Interviewer: The target is ribosomal silencing factor RsfS from Helcobacillus massiliensis: MSIPQESIDMARVAGQAATDRLAENVIALDVSEQLAITDIFVIASADSERQVSAVCNGIEQDMHKAGYKLKRREGESDARWILMDFTDIVVHVQHAEDREFYALDRLWRDAPVIDLQLDDGRPAHH

The starting design is a 64-residue minibinder: MSEVAKPIKKLLEKIDPENGEKFLPLLKILYRKLKDYMEENGDYSEEMIEALEIIEELIEKYKR

This is the structural model for those sequences.
Amino acid sequence: MSIPQESIDMARVAGQAATDRLAENVIALDVSEQLAITDIFVIASADSERQVSAVCNGIEQDMHKAGYKLKRREGESDARWILMDFTDIVVHVQHAEDREFYALDRLWRDAPVIDLQLDDGRPAHH
Amino acid sequence: MSEVAKPIKKLLEKIDPENGEKFLPLLKILYRKLKDYMEENGDYSEEMIEALEIIEELIEKYKR
């Protein structure tokens, strides 16, 4: 196990927060071998700049409630790609039109995927 | 060779120079995180300083 469980717990809170606010394509990548300064990237998209900002605000709120403090955020001016640094993880919320352009999935193609265990609000079916 | 500096330099090489301005948020996050790492670990090796300087130059380049 190359990264701490607390980093995984943080990623799951962030991913669920994004999902609760209807973000799309929510994934988490173990980037610890590629970057070392961050364990996990959580990546989500939304269909408008306003929704990108709203998803980010919701993530910050839920992370704070779980005891995880936002250290910094960047990209607010046009809100097409906002990054939130929670120290052990970085959360990316991108405008859906730009998701393919940034190709973050391709840049870290070899990074293992973290199982976020997301619940999208639909009733469980065995 | 630093296991932190080398992967960061490789990532920076993948940024498309024609669209580098779009990567400013990532560059700024990487700059701050790398600087924090260096301070927390006392790692001011030449490789780490060079990586930080490359990021800073890219930020300045793409701001204008």

Where do they meet?

Designer: The binder's first two helices cover the target's Ser32–Thr38 loop, a sheet carrying Arg72, Trp81, Leu83 and Asp85, and a helical stretch including Tyr102 and Trp108. All structures and binding outcomes here are computed, not measured. Each step makes replacements in the parent sequence, the best binder so far.

Interviewer: What does V4L+E40M do?

Designer: The modelled interaction gets weaker. In the first helix, Leu4 meets target Ala36 just as valine does. In the second, Met40 gives up glutamate's faint contact with target Lys71, so neither adds a partner.

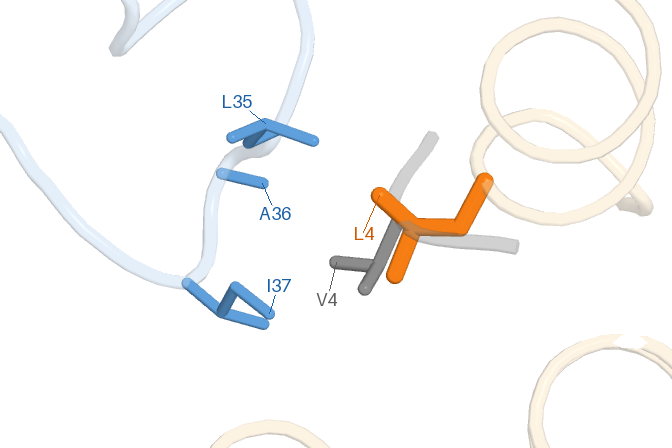
V4L beside target Ala36 and Ile37, with the old side chain gray, the new one orange and target residues blue. Throughout, dashed lines are the polar contacts of just the one model drawn; a bond that most other predictions lack is treated as absent in the text.

Interviewer: And E3V+P25Y+K33H?

Designer: That is predicted to impair binding greatly, and no reliable pose emerges. The parent's Lys33 forms a salt bridge with target Asp85 and a hydrogen bond to the Thr87 backbone. Shorter, mostly neutral histidine may manage neither, though the other replacements could contribute.

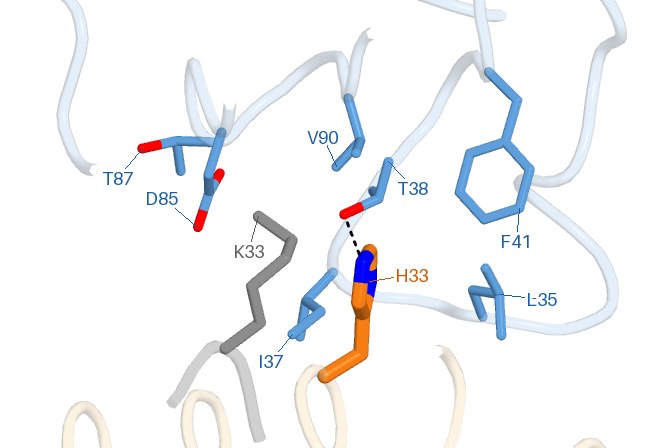
K33H near target Asp85, Thr87 and Val90.

Interviewer: How about L26F+R32E?

Designer: The modelled interaction gets stronger, making this the parent sequence. In the second helix, Phe26 keeps leucine's contacts with target Trp81 and Leu83 and also reaches His92. Glu32 puts a negative charge against target Arg72 in place of a positive one. Better filling and reduced repulsion could both help.

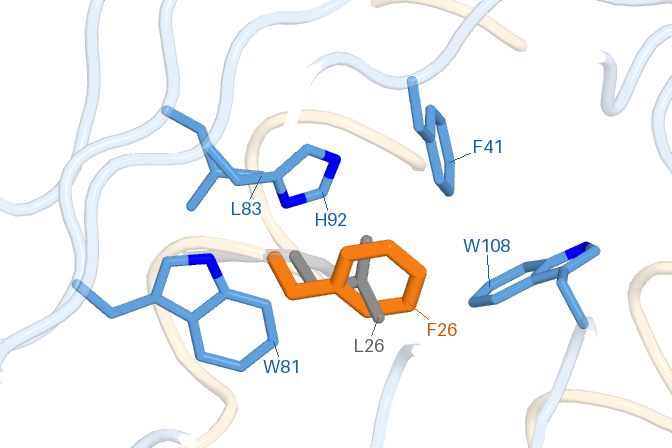
L26F among target Trp81, Leu83 and His92.

Interviewer: What about F23L+L30I?

Designer: Predicted binding weakens. The binder's Phe23 lies against target Trp81, Phe101 and Tyr102, while leucine retains only Trp81. Ile30 sits more firmly on target Ile37, apparently without compensating.

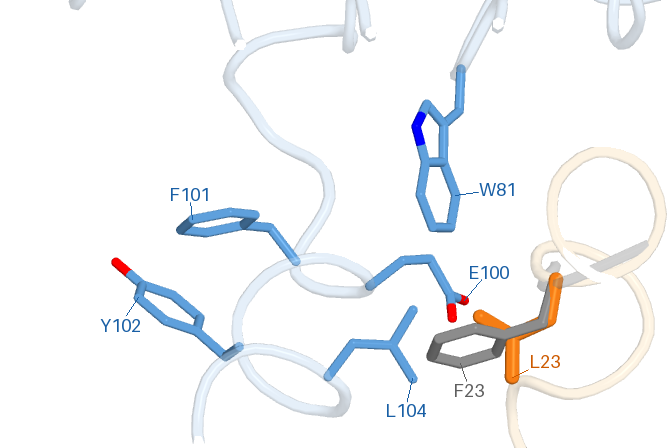
F23L near target Trp81, Phe101 and Tyr102.

Interviewer: K14Q+E40D?

Designer: The modelled interaction is essentially unchanged, so the parent stays. In the first helix, Gln14 rests on target Leu107 as lysine does, and Asp40 loses only a marginal contact with target Lys71.

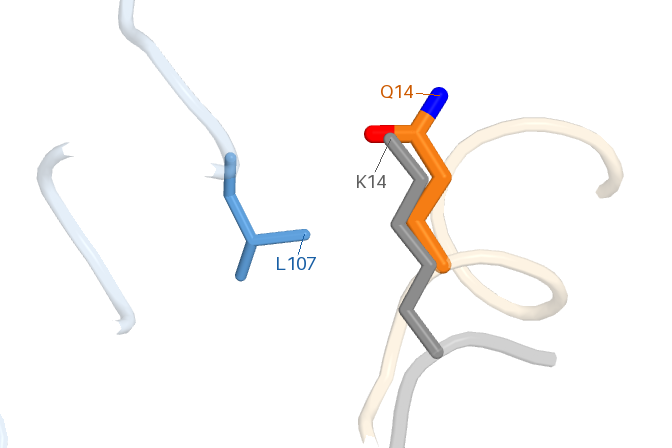
K14Q beside target Leu107.

Interviewer: What happens with F23N+P25E?

Designer: The modelled interaction gets much weaker. Small, polar Asn23 leaves most of the target's aromatic patch, merely grazing Trp81. Glu25 loses proline's contact with target Glu74 and approaches Asp78, where like charges probably repel.

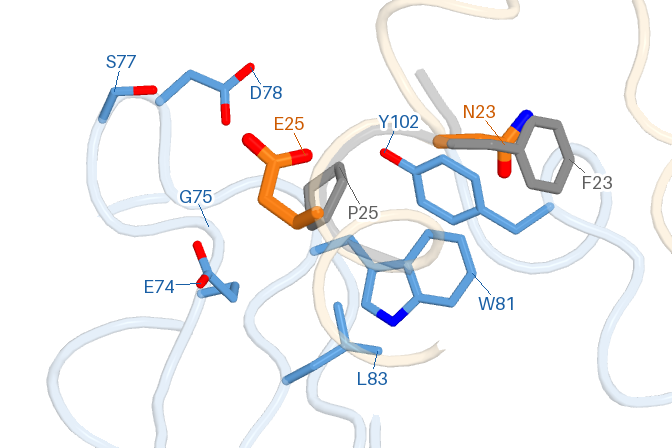
F23N+P25E near target Glu74, Asp78 and Trp81.

Interviewer: And P7Q+K22Y?

Designer: This is predicted to improve binding and becomes the parent sequence. Where proline skims target Gln34, Gln7 settles against Gln34 and Leu35 and hydrogen-bonds to the backbone of Glu33 and Ala36. Tyr22, in the second helix, trades target Phe101 for Trp81 and Asp98, keeps Tyr102 and hydrogen-bonds to Gln94. Either replacement could explain the gain.

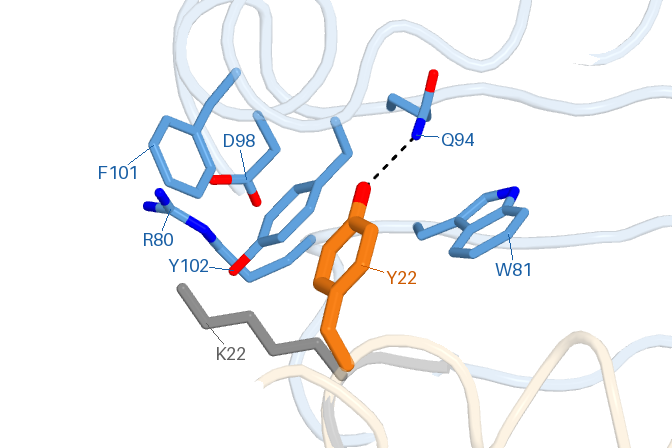
K22Y among target Trp81, Gln94, Asp98 and Tyr102.

Interviewer: What does E3I+K14Q+Y22F do?

Designer: The modelled interaction gets stronger, and all three enter the parent sequence. Phe22 gives up the hydrogen bond to target Gln94 but gains Leu104, suggesting that the ring matters more than the hydroxyl. Gln14 stays on target Leu107, and position 3 has no lasting contact either way. Their shares cannot be separated.

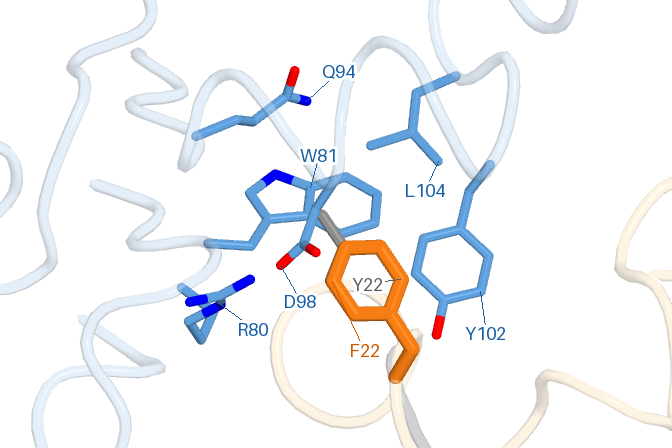
Y22F near target Trp81, Gln94 and Leu104.

Interviewer: Q7D+F26Y+E32D?

Designer: Predicted binding suffers badly. Shorter Asp7 loses the hydrogen bonds to the target loop. By now the parent's Phe26 reaches target Phe41 and Trp108; tyrosine loses both, perhaps because its hydroxyl suits that hydrophobic pocket poorly. Asp32 forms a salt bridge with target Arg72 but sits near negative Glu74.

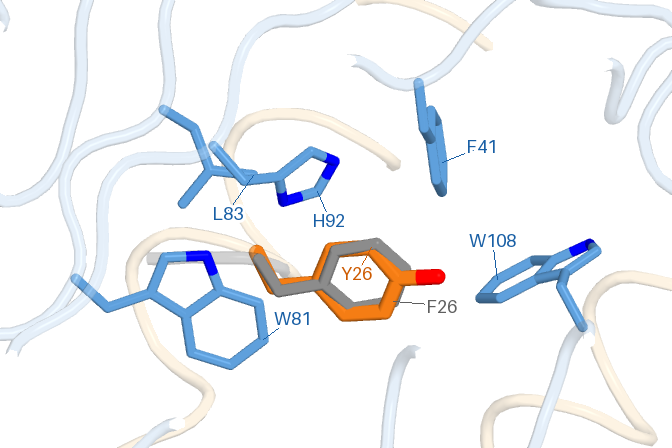
F26Y among target Phe41, Trp81, His92 and Trp108.

Interviewer: How about F22R+F26L+Y37F?

Designer: The modelled interaction gets weaker. Arg22 gains a salt bridge with target Asp98 but leaves Trp81 and Leu104, while Leu26 loses target Phe41, His92 and Trp108. Phe37 keeps tyrosine's contact with target Ile37. The new charge pair seems insufficient to offset the lost rings.

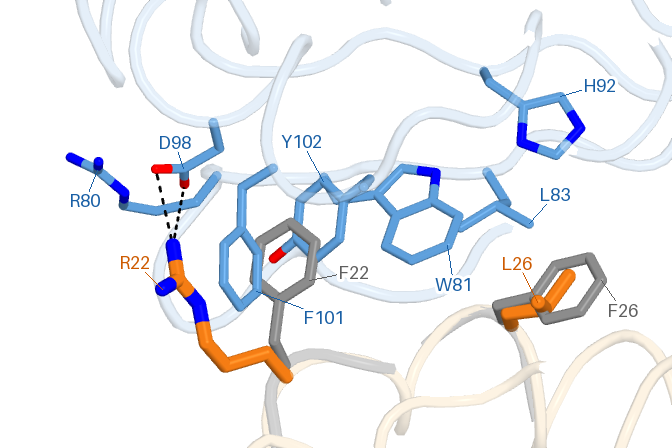
F22R+F26L near target Trp81, His92 and Asp98.

Interviewer: And K33Y+L34V?

Designer: They are predicted to impair binding severely. Tyr33 hydrogen-bonds to target Asp85 and the Thr87 backbone, but cannot form lysine's salt bridge, which suggests the charge matters. Val34 loses a glancing contact with target Ile37.

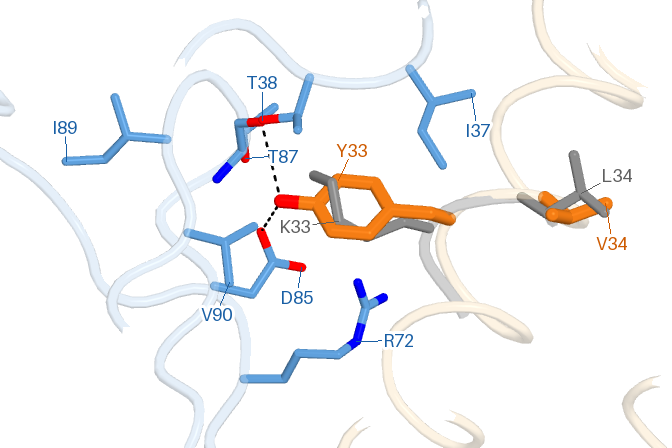
K33Y+L34V near target Ile37, Asp85 and Thr87.

Interviewer: What about N19E+F22P?

Designer: Predicted binding weakens. Between the helices, Glu19 loosens asparagine's contact with target Tyr102. Pro22 retains Tyr102 but loses target Trp81, Asp98 and Leu104, and proline may also disturb the helix.

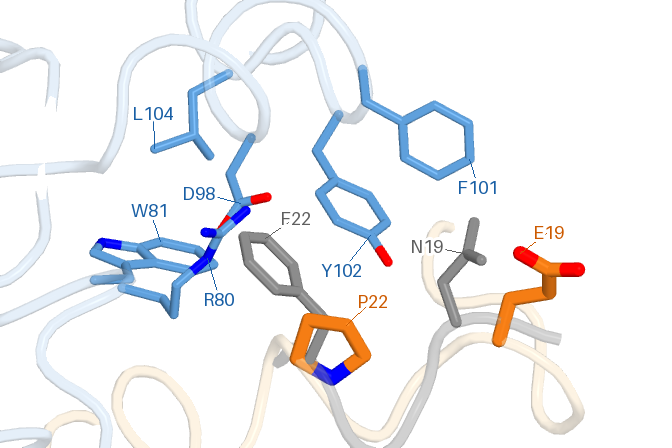
N19E+F22P near target Trp81, Tyr102 and Leu104.

Interviewer: P25I+L30F?

Designer: The modelled interaction gets far weaker. Ile25 adds target Trp81 and Leu83, and Phe30 extends from target Leu35 to Ile37 and Phe41. Those gains don't explain the result. Extra bulk may shift the binder, since its Ile8 loses target Leu35 and its Phe22 loses target Leu104.

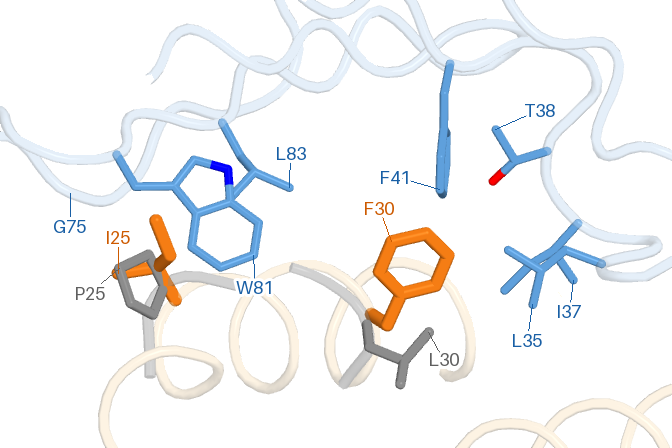
P25I+L30F near target Leu35, Phe41, Trp81 and Leu83.

Interviewer: What happens with E32D+K33Y?

Designer: Predicted binding falls sharply, with no trustworthy pose from which to read contacts. Removing the lysine that pairs with target Asp85 is a plausible cause, although the shortened acid facing target Arg72 may share the blame.

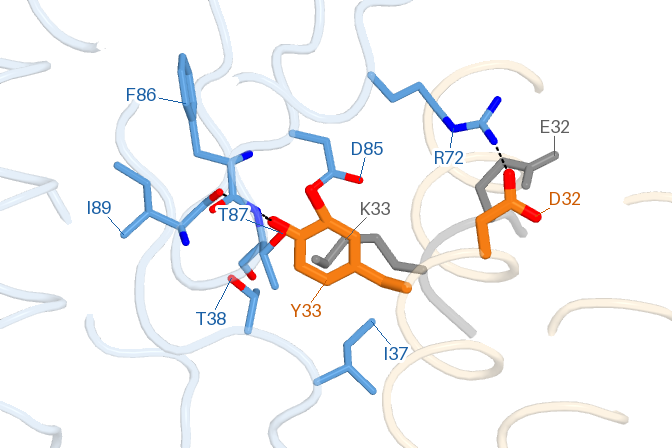
E32D+K33Y near target Arg72, Asp85 and Thr87.

Interviewer: And V4I+L30M+E32D?

Designer: The modelled interaction gets weaker. Ile4 sits more snugly on target Ala36 and Ile37, and Met30 adds Ile37 to its contact with target Leu35. Asp32 again pairs with target Arg72 while approaching Glu74. That repulsion might contribute, but the contacts give no clear explanation.

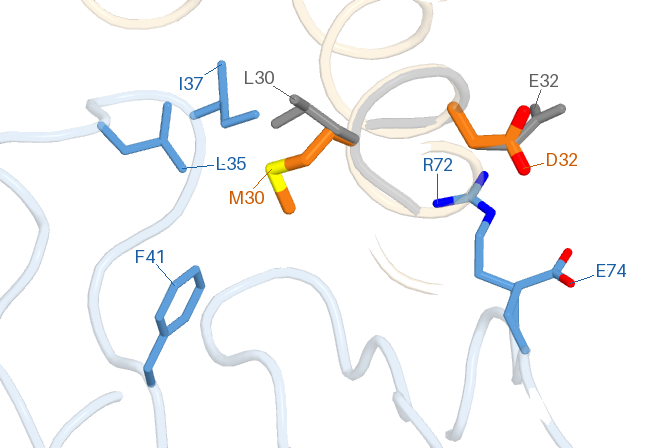
L30M+E32D near target Leu35, Ile37, Arg72 and Glu74.

Interviewer: How about I8R+F22T+E40D?

Designer: This is predicted to impair binding heavily. Arg8 loses isoleucine's contact with target Leu35, and the binder's neighbouring Gln7 loses its hydrogen bonds to the loop. Small Thr22 reaches only target Tyr102. These losses probably matter more than Asp40 leaving target Lys71, given the neutral prediction for K14Q+E40D.

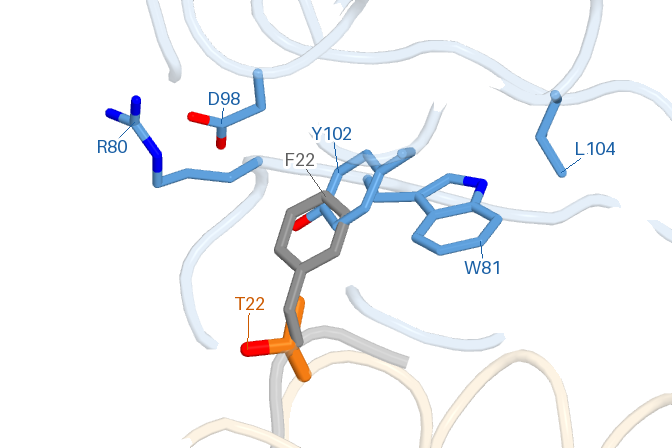
F22T near target Trp81, Tyr102 and Leu104.

Interviewer: L11F+I29L?

Designer: The modelled interaction gets weaker. In the first helix, Phe11 keeps target Trp108 but loses Leu35. Leu29 adds target Asp85 and Val90 to isoleucine's contacts along the sheet, yet the binder's Phe22 and Phe23 both leave target Leu104. The new shapes may unsettle the wider fit.

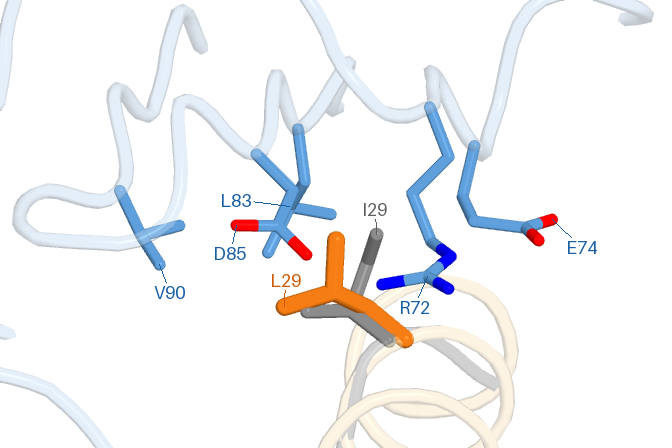
I29L near target Leu83, Asp85 and Val90.

Interviewer: What does F23Y+L34A do?

Designer: Predicted binding holds about level, and the parent stays. Tyr23 preserves the ring's contacts with target Trp81 and Leu104, while Ala34, like leucine, only brushes target Ile37. The binder's Ile8 and Leu11 lose target Leu35 without evident net cost.

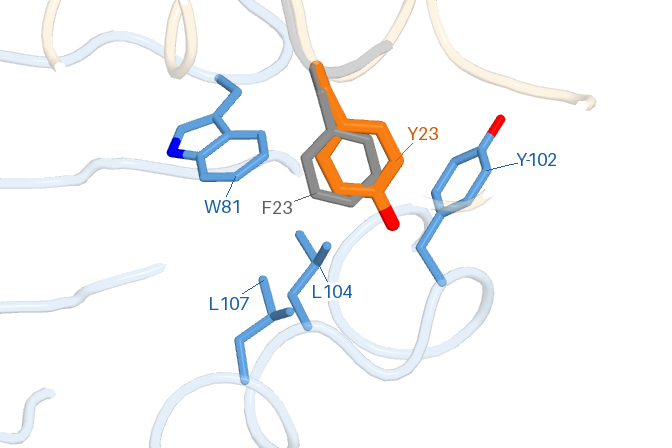
F23Y beside target Trp81 and Leu104.

Interviewer: And Q7R+F26T?

Designer: The modelled interaction gets much weaker. Arg7 gains a salt bridge with target Glu33 and hydrogen-bonds to the Ser32 and Glu33 backbone, but leaves Leu35 and Ala36. Thr26 only skims target Trp81 and Leu83, probably leaving the pocket underfilled.

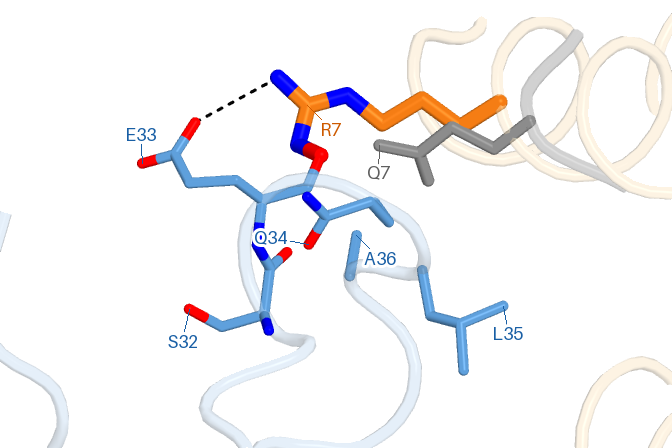
Q7R along the target loop from Ser32 to Ala36.

Interviewer: Which design comes out best overall?

Designer: The one carrying E3I+P7Q+K14Q+K22F+L26F+R32E, with a confidently modelled interface and far stronger predicted binding than the start: MSIVAKQIKKLLEQIDPENGEFFLPFLKILYEKLKDYMEENGDYSEEMIEALEIIEELIEKYKR

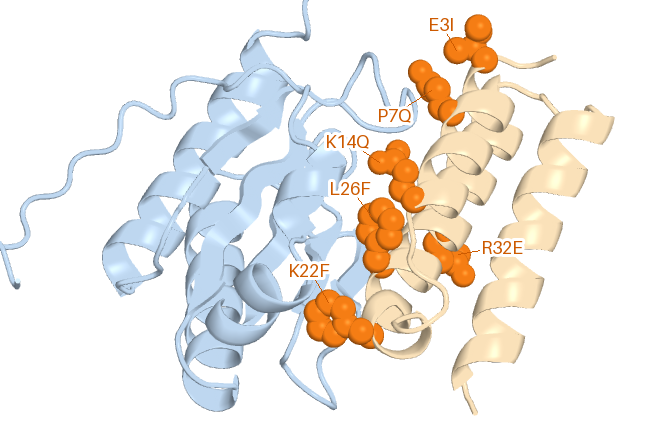
The final complex, with the target pale blue, the binder pale orange and side chains that differ from the start as orange spheres.

Interviewer: So what does this target want from a binder?

Designer: Since replacements come in groups, individual preferences are inferences. The predictions favor an aromatic cluster around target Trp81: phenylalanine at binder positions 22 and 26, and phenylalanine or tyrosine at 23. Along the sheet, they favor the binder's Lys33 against target Asp85 and Glu32 beside target Arg72, with binder Asp36 retained opposite target Lys71 and Arg72. At the target loop, they favor binder Gln7 hydrogen-bonding to the backbone, with binder Ile8, Leu11 and Leu30 around target Leu35.

They argue against small or charged substitutes for the rings, tyrosine at 26, aspartate at 32, losing Lys33, and extra bulk at binder positions 11, 25 and 30. A new contact or salt bridge is not enough to improve predicted binding when the surrounding fit suffers.